# A minibinder interface, substitution by substitution

The target is an NADP-dependent 3-hydroxyisobutyrate dehydrogenase-like protein from Actinomycetes.

Target sequence: MVGGDDRTYARVEPILRVLGKPTHIGANGQGLALKLAINISLAVQMLALSEGLLLADRSGVDRKLALQVMTESAIGSPMLKARAPLVLQLPDEAWFEIRLMQKDVDLALDLGRSLGVPLPSTISADEVLAVARTLGFARRDIAAFFAVLDQLTSDR

Starting binder: MSEAEREQLEQLQQLVRELVEAVRQDDGTAMFAIMEEIHRISDYSLGEVQFVLQMVTIHVAAERLAQ

This is the structural model for those sequences.
Amino acid sequence: MVGGDDRTYARVEPILRVLGKPTHIGANGQGLALKLAINISLAVQMLALSEGLLLADRSGVDRKLALQVMTESAIGSPMLKARAPLVLQLPDEAWFEIRLMQKDVDLALDLGRSLGVPLPSTISADEVLAVARTLGFARRDIAAFFAVLDQLTSDR
Amino acid sequence: MSEAEREQLEQLQQLVRELVEAVRQDDGTAMFAIMEEIHRISDYSLGEVQFVLQMVTIHVAAERLAQ
Repeated sequence: MVGGDDRTYARVEPILRVLGKPTHIGANGQGLALKLAINISLAVQMLALSEGLLLADRSGVDRKLALQVMTESAIGSPMLKARAPLVLQLPDEAWFEIRLMQKDVDLALDLGRSLGVPLPSTISADEVLAVARTLGFARRDIAAFFAVLDQLTSDR
Repeated sequence: MSEAEREQLEQLQQLVRELVEAVRQDDGTAMFAIMEEIHRISDYSLGEVQFVLQMVTIHVAAERLAQ
């Protein structure tokens, strides 16, 4: 883990000991790669959820119903279900800030370039993260993708 | 390490064990409730607690692959 992740790991390592040896998924750098792989999937899933929700909303479907149906369907995941309440009621204090997700997305894009792994959906998510920061959402939770898209689609 | 610090560590470690079980059961409501409790009783930031969840998730996934 590089930079802030190393400090975070050091601070939480004592409580992670219950997992057994903290050693790892593999050799040096493989834990970071797996963390980045998980986080780009999270970013893309949150963006896709937000796009679908806005599409349904603007088609006249109740937002709460649409979100419930999507997260409880086969495309729902434990993570999406847990974050669903935050999409409609964006919290004041972020669990995962947009600026921090963008950092992970940038690292993932760098790793993809070095390994020759194409990441087209991650590139799209990075573009929306950048717009979100310009709109003032940098310290808001990644659940704010919906609010960002909603703001962008307002013709008023 | 003081006895109070040891007791807090044990309490937090127990919450992490409960978080592992919540992840095993795909119980998102329980996952966030446990994360909120870890945040409430510790000096960890929400981002640090989110990092704990990420490590637990990787751990559970690794367990499933070994079985």

All structures and binding effects described here are computed predictions rather than measurements.

## The target's P14 helix and N39 region

Q: Step 1 changes Q to I at position 13 and Y to F at position 44. Binder Q13 and Y44 hydrogen-bond to the target backbone at P14 and R11, respectively. What happens?

A: Predicted affinity is about unchanged, and the starting design remains the incumbent. Both bonds disappear, but I13 still touches target V18, and F44 keeps target R11, V12 and I15. Nonpolar contact may compensate.

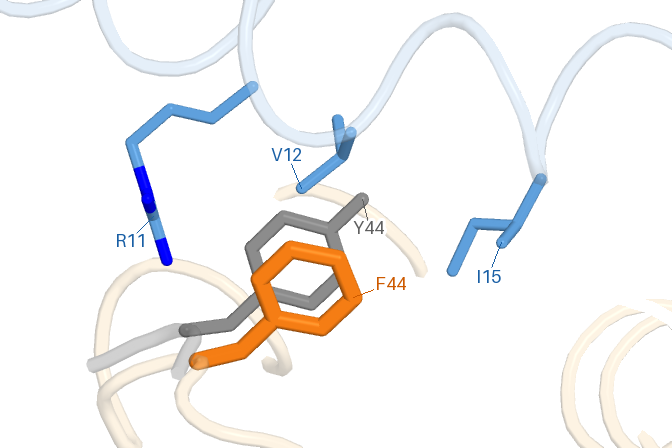
Y to F at position 44, with the old side chain gray, the new orange, and target R11, V12 and I15 blue. Here and below, any dashes link polar atoms that lie close in one sampled model; the text goes by what most predictions agree on, which may be fewer bonds.

Q: Binder M55 rests against target L16. What does step 2, M to Q at position 55, do?

A: It is computed to be neutral and is not kept. Q55 still reaches target L16, perhaps because its length is similar, while binder I58 loses target I38.

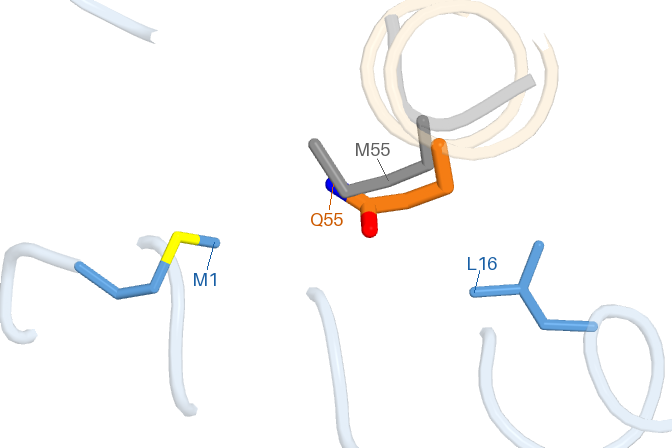
M to Q at position 55, beside target M1 and L16.

Q: Step 3 changes F to L at position 51 and Q to D at position 54. F51 contacts target M1, T8, Y9 and V12, and Q54 hydrogen-bonds to target N39. How does the pair fare?

A: It is predicted to bind worse and is dropped. L51 loses target M1 and D54 only grazes target N39, though binder E48 gains target V12. The smaller side chain or the new charge could be responsible.

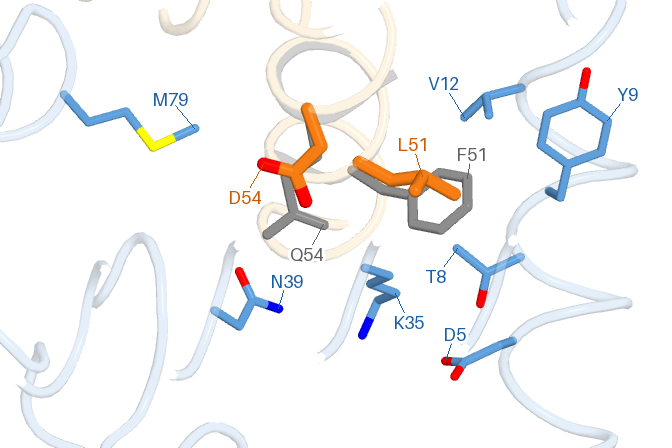
F to L at position 51 and Q to D at position 54, near target T8, Y9, V12 and N39.

Q: Step 4 changes Q to H at position 13 and E to N at position 48. Q13 bonds to target P14, while E48 touches target T8 and forms a salt bridge with target R11. What follows?

A: Predicted affinity holds steady, and the incumbent stays. H13 preserves the backbone bond, and N48 instead touches target V12. The salt bridge appears dispensable here.

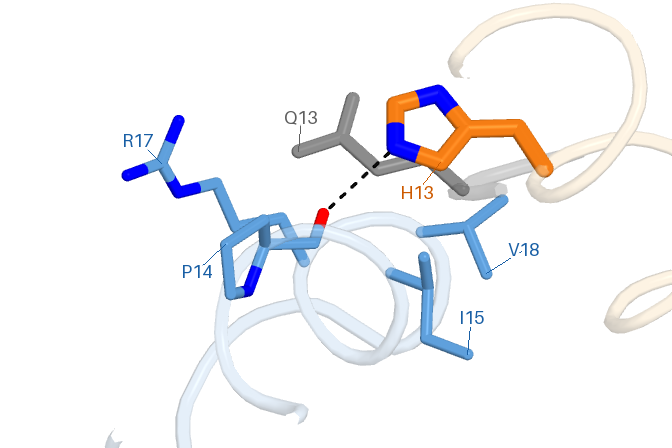
Q to H at position 13, with target P14, I15, R17 and V18.

## The middle of binder helix 3

Q: Binder Q50 hydrogen-bonds to target R83, and binder I58 touches target I38. What comes of step 5, Q to F at position 50 with I to L at position 58?

A: The pair is predicted to bind about equally well and is set aside. F50 meets target L42 and F96, and L58 meets target I25 and L34. Hydrophobic contact may offset the lost bond.

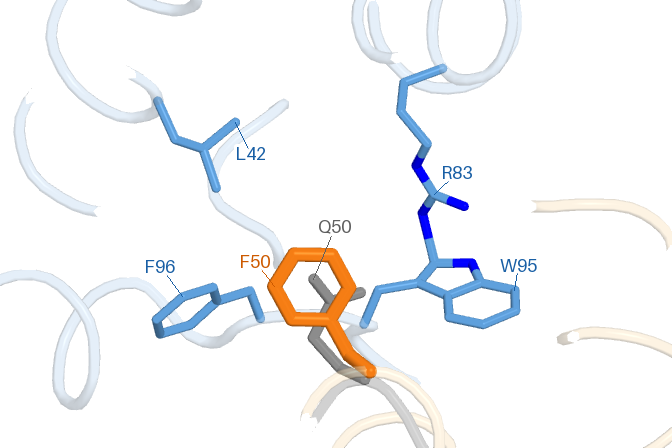
Q to F at position 50, among target L42, R83, W95 and F96.

Q: Step 6 changes Q to M at position 50 and Q to K at position 54, replacing the hydrogen-bond partners of target R83 and N39. What is the effect?

A: Predicted affinity decreases, so neither is kept. M50 lies against target M79, R83 and W95, while K54 scarcely reaches target N39. Binder F32 trades target W95 for P85. Charge at position 54 is again a suspect, though it is not tested alone.

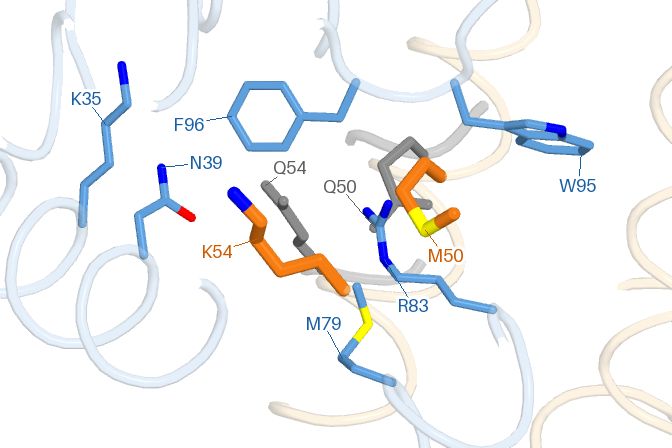
Q to M at position 50 and Q to K at position 54, near target N39, M79, R83 and W95.

Q: Step 7 changes only Q to L at position 54, the partner of target N39. How does it compare?

A: Computed binding is similar, and the incumbent stands. L54 leans on target K35 and I38, so nonpolar contact can apparently replace this hydrogen bond.

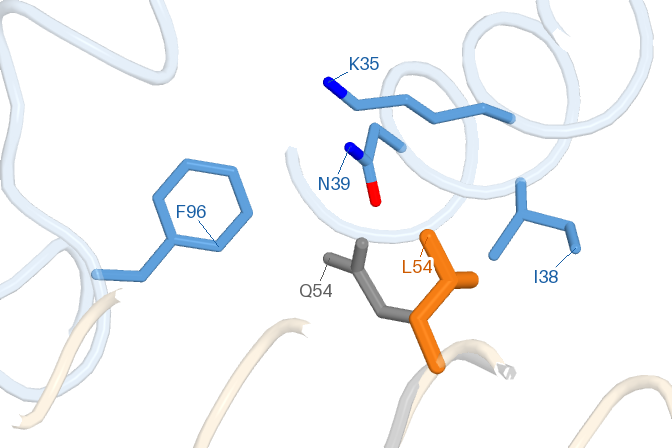
Q to L at position 54, with target K35, I38, N39 and F96.

## Binder helices 2 and 3

Q: Step 8 changes F to M at position 32 and Q to N at position 50. F32 touches target A82 and W95, and Q50 bonds to target R83. What results?

A: Predicted affinity increases greatly, making this the incumbent. M32 retains target A82 and W95, while N50 keeps the bond and adds contact with target W95. Flexible methionine and the shorter amide may fit better around that tryptophan, but this step cannot separate their effects.

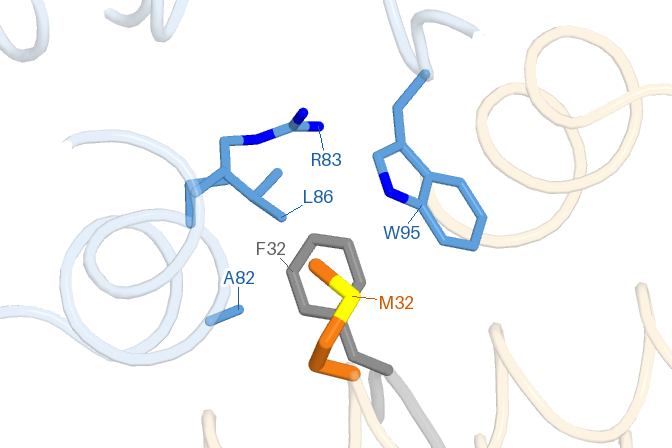
F to M at position 32, beside target A82, R83, L86 and W95.

Q: Step 9 combines E to K at position 36, M to Q at position 55 and A to Q at position 62. E36 touches target W95, M55 touches target L16, and A62 has no steady partner. What happens?

A: The design is predicted to bind better, and all three substitutions carry forward. K36 and Q55 keep those partners, while Q62 hydrogen-bonds to the backbone of target T23 and contacts target I25. Since Q55 was neutral earlier, the gain plausibly comes from position 36, 62 or both.

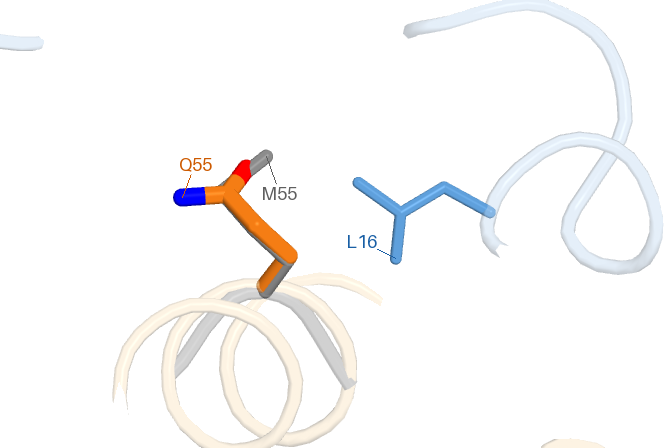
M to Q at position 55, against target L16.

## The target surface from R11 to V18

Q: Binder R17 lies against target V18. What does step 10, R to E at position 17, do?

A: Predicted affinity hardly moves, and the incumbent stays. E17 still touches target V18, suggesting that charge matters little here.

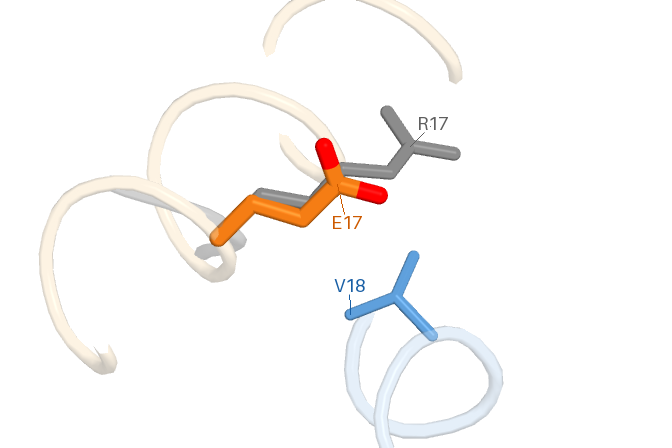
R to E at position 17, beside target V18.

Q: Step 11 tries R to Y at position 17, the same neighbor of target V18. How does a ring fare?

A: It is computed to be neutral and is not adopted. The contact persists, so this position seems tolerant of varied side chains.

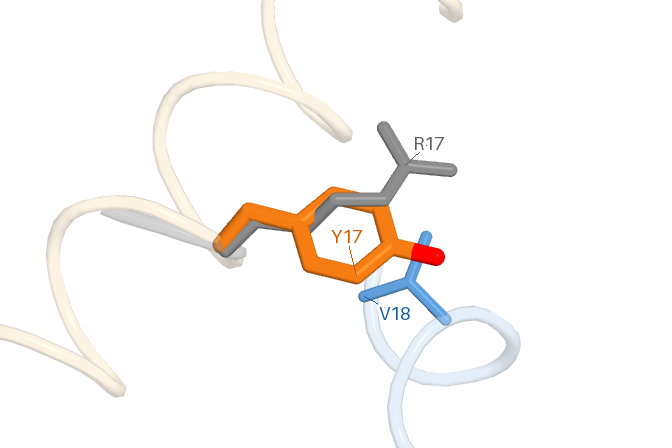
R to Y at position 17, beside target V18.

Q: Binder loop residue Y44 bonds to the backbone of target R11 and covers target R11, V12 and I15. What follows from step 12, Y to L at position 44?

A: The substitution is computed to be unfavorable and is discarded. L44 keeps only target V12, and target I15 loses binder V52 while gaining binder L9. Given the tolerance of phenylalanine in step 1, the ring probably matters more than the hydroxyl.

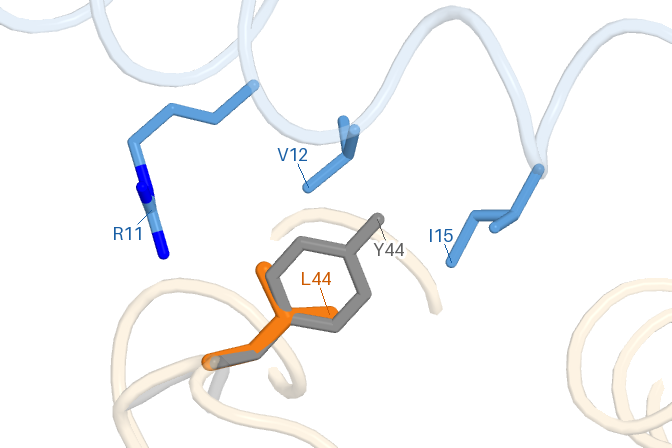
Y to L at position 44, with target R11, V12 and I15.

## Target W95 and the flanking helices

Q: Binder M32 contacts target A82 and W95. What does step 13, M to F at position 32, do?

A: Predicted affinity decreases sharply, so M32 stays. F32 touches target L86 and W95 but not A82, and binder L46 loses its backbone hydrogen bond to target E93. This reversal isolates the value of methionine in the incumbent; the rigid ring may disturb the neighboring fit.

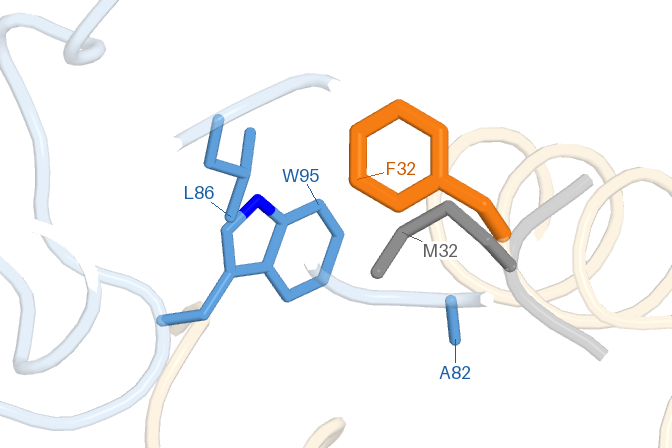
M to F at position 32, among target A82, L86 and W95.

Q: Binder V49, in helix 3, sits against target W95. How does step 14, V to M at position 49, turn out?

A: The design is predicted to bind far worse and is dropped. M49 still meets target W95, but binder N50 no longer does, and binder L46 loses its bond to target E93. The longer side chain may crowd a snug site.

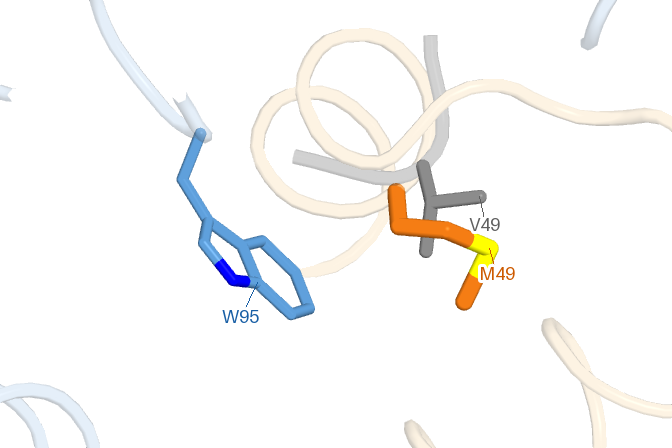
V to M at position 49, against target W95.

Q: Step 15 combines V to L at position 16, D to A at position 26 and M to V at position 32. V16 touches target I15 and V18, D26 target P78, and M32 target A82 and W95. What results?

A: The combination is computed to be strongly unfavorable, and the incumbent stands. Binder L16 adds target L16 and L19, and A26 keeps target P78, but binder V32 and N50 both lose target W95. Binder Y44 and V56 lose target I15 and L19, respectively. Short reach at position 32 or crowding at 16 could contribute; no substitution is isolated.

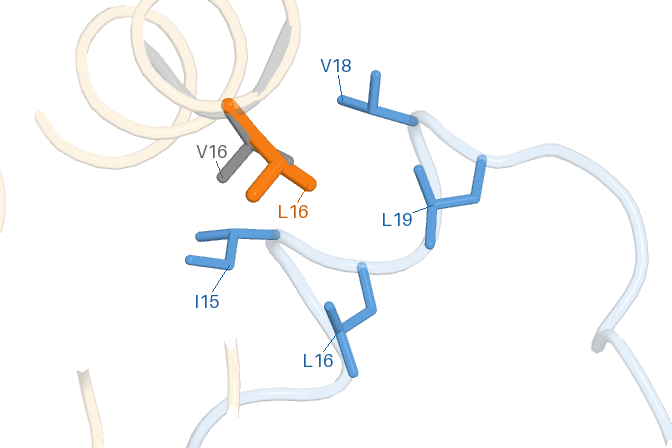
V to L at position 16, facing target I15, L16, V18 and L19.

Q: Binder L46, early in helix 3, touches target E93, A94 and W95 and makes a backbone bond to E93. What does step 16, L to A at position 46, bring?

A: Predicted affinity increases, and A46 joins the incumbent. It gives up only target A94, while binder H39 gains a hydrogen bond to target E93 and contact with target W95. The smaller residue probably makes room for the histidine.

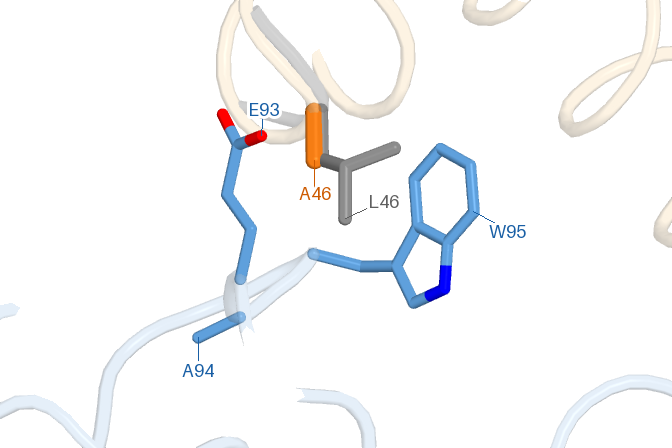
L to A at position 46, with target E93, A94 and W95.

Q: Binder N50 bonds to target R83 and touches target W95. What about step 17, N to V at position 50?

A: Predicted affinity decreases steeply, so N50 stays. V50 keeps target W95 but loses the bond, binder A46 loses its bond to target E93, and binder Q62 leaves target I25. Because step 5 tolerated losing the bond to target R83, valine's branched shape or the altered surroundings may also matter.

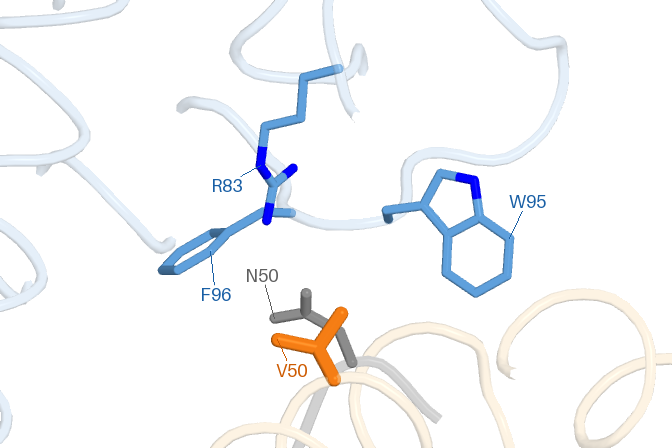
N to V at position 50, near target R83, W95 and F96.

Q: Binder I58 now only brushes target I25 and I38. What does step 18, I to V at position 58, do?

A: Predicted binding is essentially unchanged, and I58 is retained. V58 makes similarly faint contact, so this position probably contributes little.

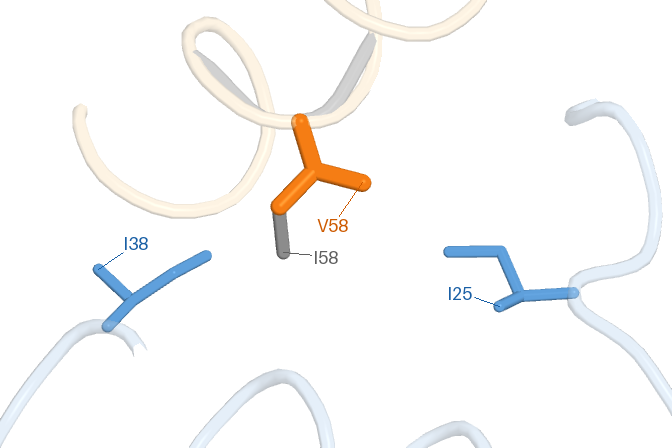
I to V at position 58, near target I25 and I38.

## The whole interface

The best design comes from step 16 and is predicted to bind far better than the start, with a confidently modelled interface. It carries M32, K36, A46, N50, Q55 and Q62.

Final binder: MSEAEREQLEQLQQLVRELVEAVRQDDGTAMMAIMKEIHRISDYSAGEVNFVLQQVTIHVAQERLAQ

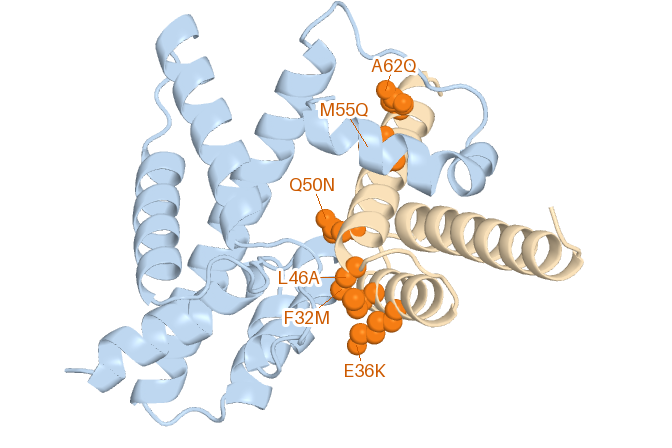
The final complex, with the target pale blue, the binder pale orange and substituted side chains as orange spheres.

The predictions favor a close fit around target W95: flexible methionine at binder position 32, small alanine at 46, compact valine at 49, and asparagine at 50 bonding to target R83. Along the target's R11 to L19 surface, they favor an aromatic ring at binder position 44, beside nonpolar contacts from binder V16, F51, V52 and V56. Binder K36 and Q62 may help, while positions 13, 17, 48, 55 and 58 appear tolerant.

They argue against F at binder position 32, L at 44, M at 49 and V at 50. Less certainly, since these appear only in combinations, they disfavor charge at 54, L at 16 or 51, and V at 32.